Shaping a minibinder for TsaE

A tyrosine sits in a loop of the target, just ahead of a beta strand, offering both an aromatic ring to lean on and a backbone to hydrogen bond with. The target is the tRNA threonylcarbamoyladenosine biosynthesis protein TsaE from Eubacteriaceae, and the binder is a 63-residue miniprotein.

Target sequence: MTSCKMKYLSKSPQETFELGFEIGRLLTIGHVLCLEGEMGGGKTALSQAVLQGLGVSGYITSPTYSIVNEYEVDGKKLYHFDIYRVESAEELYDIGFDDYLKSSIVIIEWPQIIREHLKGPVIDIEIIKTGAEGERVIHLKGPCGIIQKLKEKFGEKGIKI

Starting binder: PRRDVRALMSLLAANVNENSPPRQTVLFGGRLYRAVLRREGDAARLRIYDFRTGELLDERILQ

Predicted structure:
Amino acid sequence: MTSCKMKYLSKSPQETFELGFEIGRLLTIGHVLCLEGEMGGGKTALSQAVLQGLGVSGYITSPTYSIVNEYEVDGKKLYHFDIYRVESAEELYDIGFDDYLKSSIVIIEWPQIIREHLKGPVIDIEIIKTGAEGERVIHLKGPCGIIQKLKEKFGEKGIKI
Amino acid sequence: PRRDVRALMSLLAANVNENSPPRQTVLFGGRLYRAVLRREGDAARLRIYDFRTGELLDERILQ
């Protein structure tokens, strides 16, 4: 699987939502989306947009203590991990992480402890605050088919030659 | 139900809203639980299971 990169300048929460929603429309079974960035940087908002693009309506992540939230839309199993509090990859395997990866779409916030264990097609996203209110630079790396479609949709915001 | 399970139930129940996920895995007091929320009309049913054994540990009807 060839890997491509793009950069997206988001000037508002709405533009971050638009990106996430389109990513969700493009994800298929087997994809893993990994989100990195500082606390408060927008990972959860982007995750919610992705889930909505996948067809989840009205669902937002529960508070504080959840490690994984599970959804199902049109027979597709969707899993949203927030593993900020998880200390090791072993802890994830203890809850059956390998089983969550089977025949599903997975979104992972704070993926550092398990990223090198992932072997399927991964979309890596890093969200960076620019200092301007609501503004983010979002770096994406992943399958070229997905990255190219995102570049076609968003034009100069996502084009990197 | 044990005191730690009752505490978890109270915490989860207090935070249920229209946007709560139907299923989640929760780390609480060093132990893993599965919480399942099922909506039934104007009410909701919240069940807490031991993650490892699948045993139902507590159940509450919420309005």

All structures and outcomes here are computed, not measured, with each change judged by how a model rates the predicted interface. Each variant makes one replacement in the reference, the best design so far. The first reference is the starting binder, which the model cannot place on the target with confidence. Residues named from S57 upward are the target's, and lower numbers are the binder's.

Problem: If I introduce L to F at position 11, in the binder's first helix, does predicted binding go down?

Solution: No, it holds steady. The variant is modelled with F11 against the target's loop tyrosine, Y65, a natural partner for another ring. That brings no overall gain, so L11 stays.

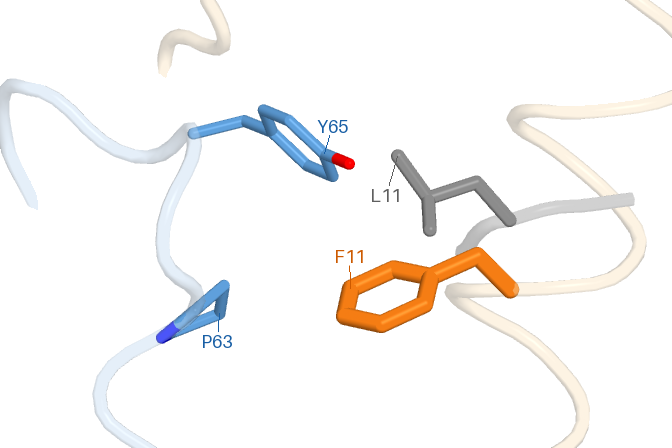
L to F at binder position 11 with target P63 and Y65; in the close-ups the old side chain is gray, the new one orange and the target's residues blue. Throughout, dashed lines are the polar contacts of just the one model drawn; some don't hold up in repeat predictions, and the text doesn't count them.

Problem: Would T to Q at position 25, in the binder's first strand, count as an affinity-maturing change?

Solution: No, it erodes predicted affinity. Neither design docks convincingly, so contacts cannot explain the loss. Threonine branches at its beta carbon and generally suits strands better than glutamine, which may matter here.

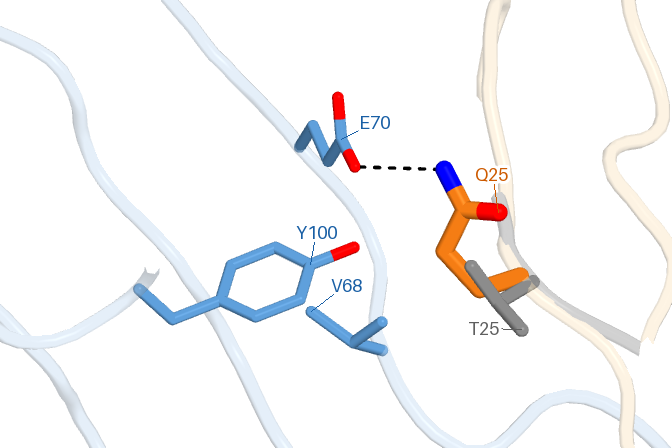
T to Q at binder position 25, with target V68, E70 and Y100.

Problem: Is P to V at position 22, at the start of that strand, an upgrade?

Solution: Yes, a large predicted upgrade, and this variant becomes the reference. Where the placement was uncertain, V22 now hydrogen bonds backbone to backbone with target E70 and rests against E70 and E72. Proline has no backbone NH to donate, while valine has one and favors an extended shape. The replacement probably lets the binder's strand pair with the target's.

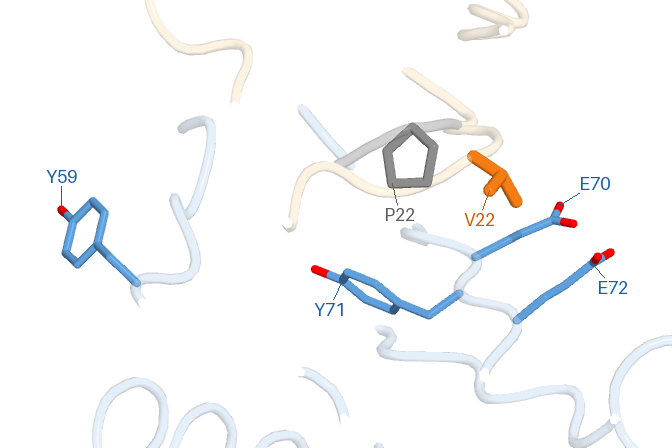
P to V at binder position 22, with target Y59, E70, Y71 and E72.

Problem: Does L to R at position 27, farther along the strand, make the association less stable?

Solution: No, it is predicted to become more stable, and R27 joins V22 in the reference. Like leucine, arginine bonds to the backbone of target Y65 and lies against I67, while binder L12 newly touches P63. The position's own contacts do not explain the gain. One possibility is that arginine's long stem preserves the packing while its positive tip suits the nearby acidic E91.

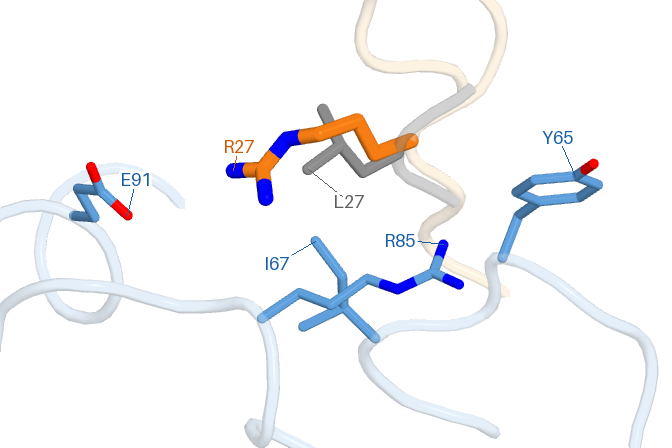
L to R at binder position 27, with target Y65, I67, R85 and E91.

Problem: Compare the reference with a variant carrying Y instead of Q at strand position 24. Which is predicted to bind more tightly?

Solution: The reference. Q24 hydrogen bonds to target N69, whereas the tyrosine loses that bond and leans on P63. Binder T25 gains contact with V68, but V22 leaves E72. A flexible amide seems to serve this spot better than a bulky ring.

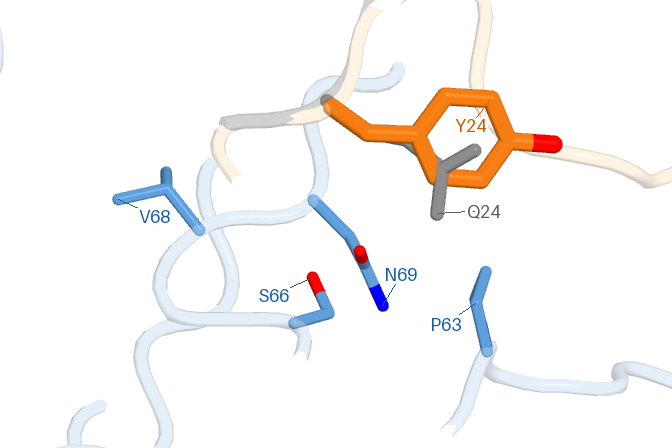
Q to Y at binder position 24, with target P63, S66, V68 and N69.

Problem: If I introduce R to S at strand position 23, does predicted binding go down?

Solution: Yes, it drops. Serine keeps the backbone bond and the packing with target E70, but it is short and uncharged, so arginine's salt bridge to E70 disappears. New contacts elsewhere, including a hydrogen bond from binder T25 to Y100, do not compensate. The charge pair is the likeliest missing piece.

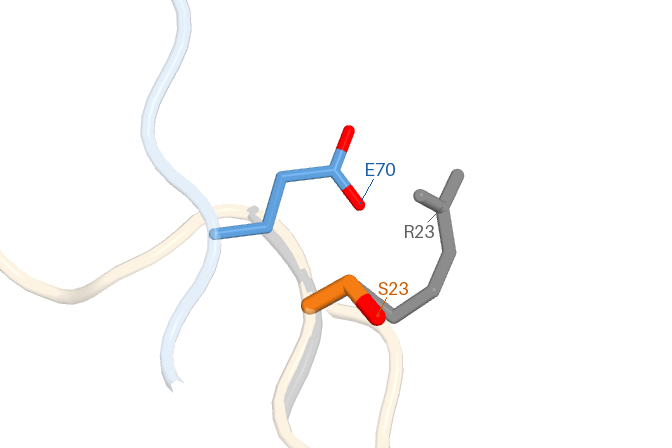
R to S at binder position 23, with target E70.

Problem: Would T to K at strand position 25 be considered affinity-maturing?

Solution: No, predicted affinity falls. Lysine retains threonine's backbone bonds to target I67 and V68, adds packing on V68 and I95, and hydrogen bonds to Y100 and the I95 backbone. Meanwhile binder N19 loses its hold on Y59. The richer contacts at 25 do not account for the decline, but since glutamine also fared worse, the position may prefer a short, branched side chain.

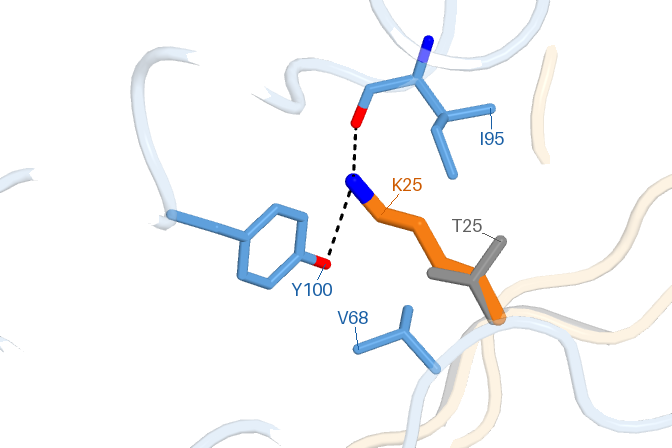
T to K at binder position 25, with target V68, I95 and Y100.

Problem: Is F to M at position 51, in a binder loop, an upgrade?

Solution: No, the prediction makes it a sidegrade, and F51 stays. Both side chains press against I95 in a target helix. Methionine is also large and nonpolar, so the contact apparently does not require a ring.

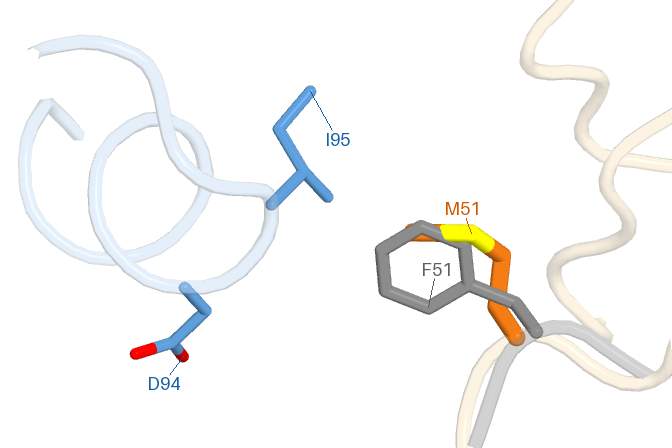
F to M at binder position 51, with target D94 and I95.

Problem: Does Q to E at strand position 24 make the association less stable?

Solution: Yes, the modelled association is less stable. Glutamate hydrogen bonds to target S66 in place of N69, and binder L12 loses touch with P63. The side chain is nearly the same shape as glutamine but carries a negative charge and cannot donate a hydrogen bond. Both replacements at 24 give up the N69 bond, which suggests that it matters.

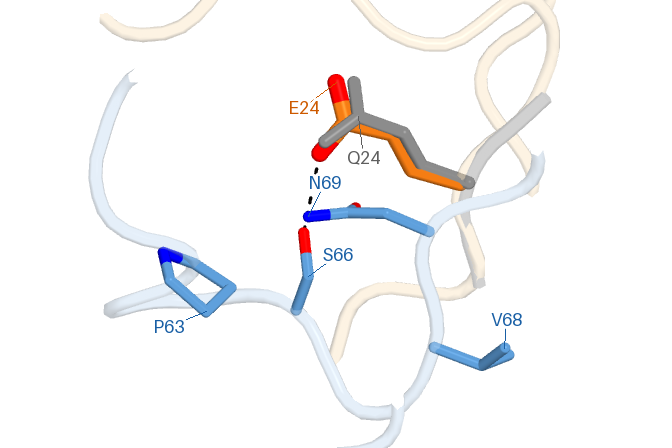
Q to E at binder position 24, with target P63, S66, V68 and N69.

Problem: Set the reference beside a variant with N to S at position 15, in the first helix. Which is expected to bind more tightly?

Solution: Neither; they look equivalent, and N15 is kept. The asparagine has a hydrogen bond with target T61, while the shorter serine makes no lasting contact. Packing of binder L12 on P63 and N19 on Y59 also goes, as T25 meets V68. These outlying contacts appear dispensable.

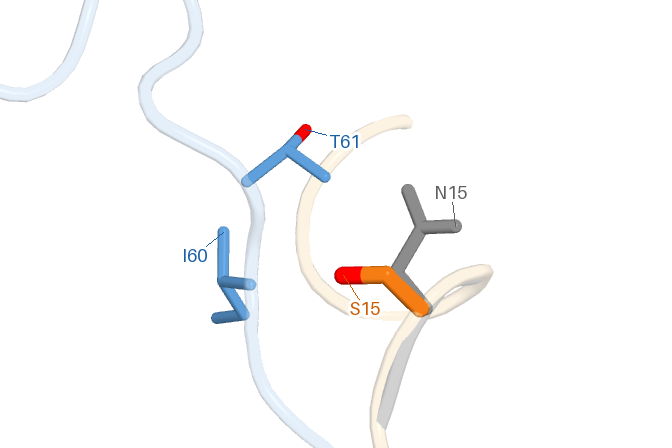
N to S at binder position 15, with target I60 and T61.

Problem: If I introduce P to V at position 21, in the loop just before the strand, does predicted binding go down?

Solution: Yes, it drops. P21 nestles against target N69 and Y71. Valine keeps Y71 but trades N69 for Y59, and binder N19 loses its contact with G58 and its bond to the Y59 backbone. Proline's rigid ring probably sets the turn into the strand, so the replacement that helps at 22 hurts one residue earlier.

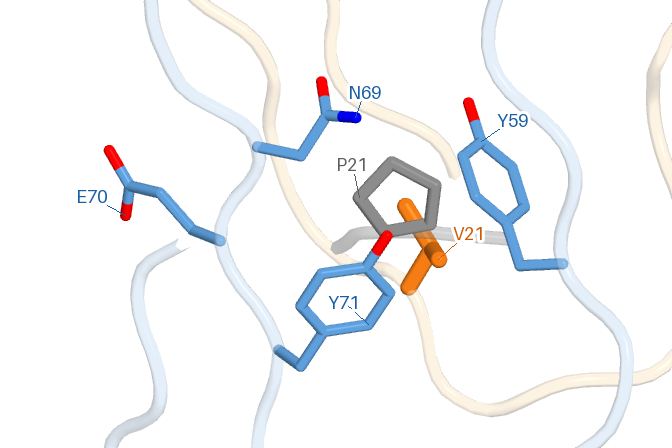
P to V at binder position 21, with target Y59, N69, E70 and Y71.

Problem: Would F to N at loop position 51 mature affinity?

Solution: No, it is predicted to erode it. Small, polar asparagine only grazes target I95, which phenylalanine packs against. Salt bridges appear from binder R23 to E72 and from R34 to E70, yet the design still falls behind. Taken with the methionine result, this points to a need for nonpolar bulk.

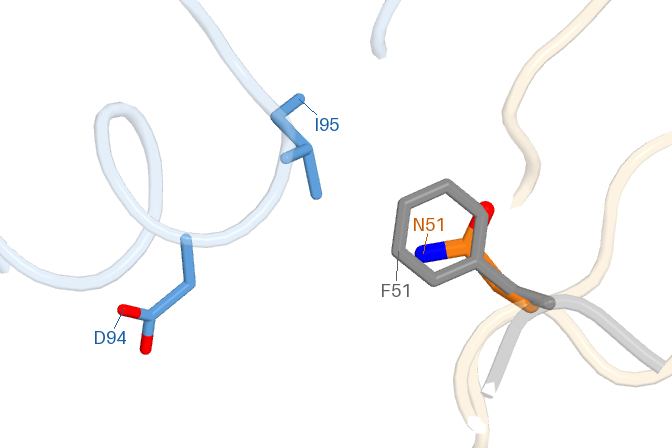
F to N at binder position 51, with target D94 and I95.

Problem: Is N to G at position 19, in the loop leading to the strand, an upgrade?

Solution: Yes, a predicted upgrade, and the reference now carries G19, V22 and R27. N19 hydrogen bonds to the backbone of target S57 and Y59 and rests on G58 and Y59. Glycine instead bonds to S57 backbone to backbone, while binder N17 takes over the bond and packing at Y59 and V22 slips off E72. Removing the side chain may let the two loops settle together more easily.

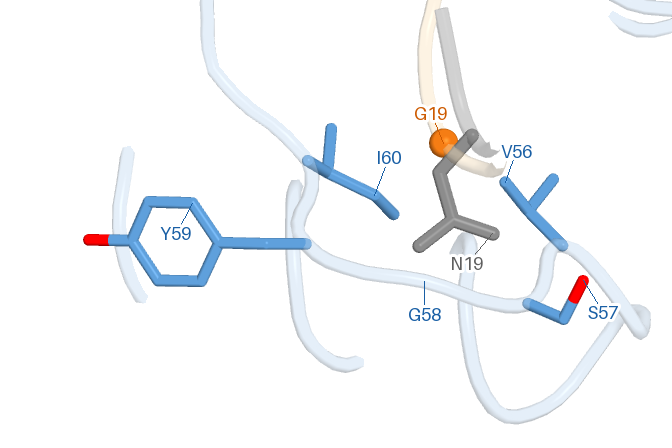
N to G at binder position 19, with target S57, G58, Y59 and I60.

Problem: Does V to R at strand position 26 make the association less stable?

Solution: Yes, predicted stability falls. Arginine packs on target Y65 and S66 just as valine does, but the neighbors suffer. Binder R27 loses its backbone bond to Y65, and Q24 merely touches N69 instead of bonding to it. A long, charged side chain here seems to disturb the strand pairing.

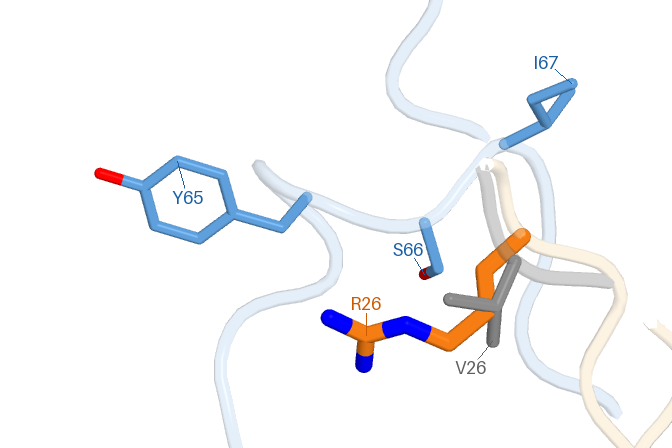
V to R at binder position 26, with target Y65, S66 and I67.

Problem: Compare the reference with a variant carrying V to I at position 26. Which is predicted to bind more tightly?

Solution: Neither has the edge, so V26 remains. Isoleucine keeps the contacts with target Y65 and S66, and binder R27 adds a hydrogen bond to the R85 backbone. Unlike arginine, isoleucine shares valine's nonpolar, beta-branched character, which is probably what the position needs.

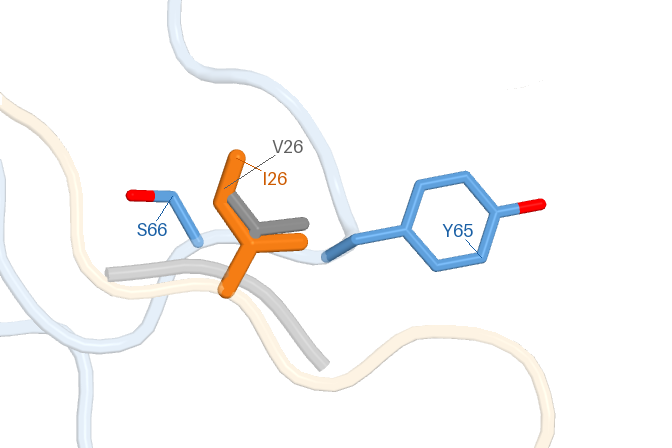
V to I at binder position 26, with target Y65 and S66.

Problem: If I introduce N to G at loop position 17, does predicted binding go down?

Solution: No, it holds steady, and N17 stays. Glycine gives up asparagine's packing and backbone-directed bond at target Y59. However, binder G19 now bonds to the Y59 backbone and E18 touches G58. The loop appears to have more than one workable way to meet the target.

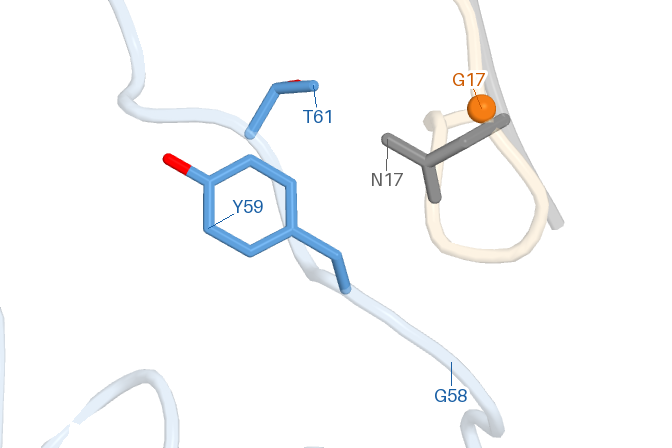
N to G at binder position 17, with target G58, Y59 and T61.

Problem: On the present reference, would L to F at helix position 11 be affinity-maturing?

Solution: No, predicted affinity stays flat, as it did in the starting binder. Leucine already lies against target Y65, and phenylalanine does the same, with V22 regaining E72 elsewhere. Either nonpolar side chain seems sufficient, and L11 is retained.

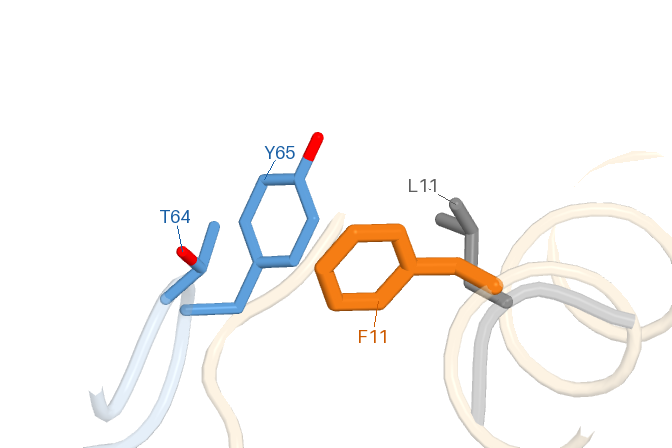
L to F at binder position 11, with target T64 and Y65.

Problem: Is P to Q at loop position 21 an upgrade?

Solution: No, it is a large predicted downgrade. Proline's contacts with target N69 and Y71 vanish, and glutamine finds no stable partner. Binder G19 loses its bond to S57, while V22 lets go of the E70 backbone and shifts onto Y59. Valine at least keeps a nonpolar contact with Y71; glutamine seems to sacrifice both that and proline's rigidity, loosening this end of the interface.

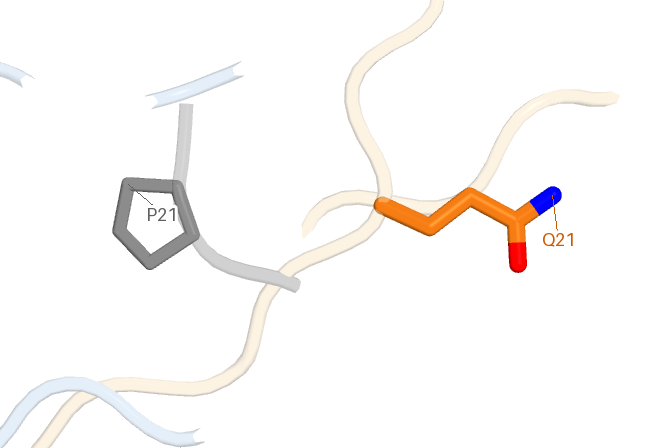
P to Q at binder position 21, with the old binder laid onto the new pose.

Problem: Does F to L at strand position 28 make the association less stable?

Solution: No, predicted stability is about the same, so F28 stays. Leucine packs on target Y65 as phenylalanine does, while binder V22 and Q24 pick up packing on E72 and N69. Here too, nonpolar contact seems to matter more than an aromatic ring.

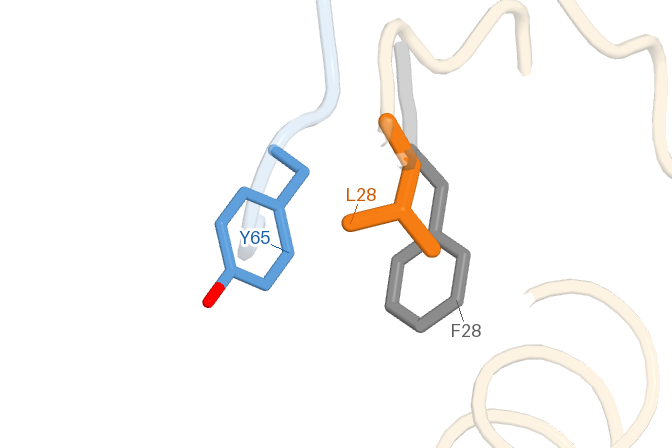
F to L at binder position 28, with target Y65.

The best design overall carries P to V at position 22, L to R at position 27 and N to G at position 19. It is predicted to bind far better than the starting binder, with a confidently modelled interface.

Final binder: PRRDVRALMSLLAANVNEGSPVRQTVRFGGRLYRAVLRREGDAARLRIYDFRTGELLDERILQ

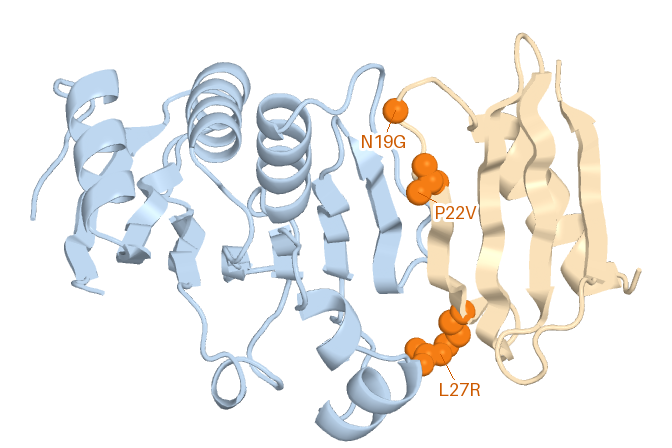
The whole final complex, with the target pale blue, the binder pale orange and the side chains that differ from the start as orange spheres.

The predictions favor a binder that lays a strand along the target from Y65 to E70. Binder positions 22 and 23 pair with the backbone of E70, position 25 with I67 and V68, and position 27 with Y65. Along that strand they favor valine over proline at 22, arginine at 23 for its salt bridge to E70, and glutamine at 24 for its bond to N69. Compact, branched residues do best next, threonine at 25 and valine or isoleucine at 26. Arginine is preferred at 27, where the final model shows it packing on I67 and forming a salt bridge with E91.

Around the strand, the predictions favor proline at 21 against N69 and Y71, and glycine at 19 beside S57. Leucine or phenylalanine at 11 and 28 suits Y65, and phenylalanine or methionine at 51 suits I95. Positions 15 and 17 tolerate the smaller residues tried. The changes to avoid are replacing the proline at 21, removing the charge at 23, giving up the amide at 24, putting long polar side chains at 25 or 26, and leaving a small polar residue facing I95.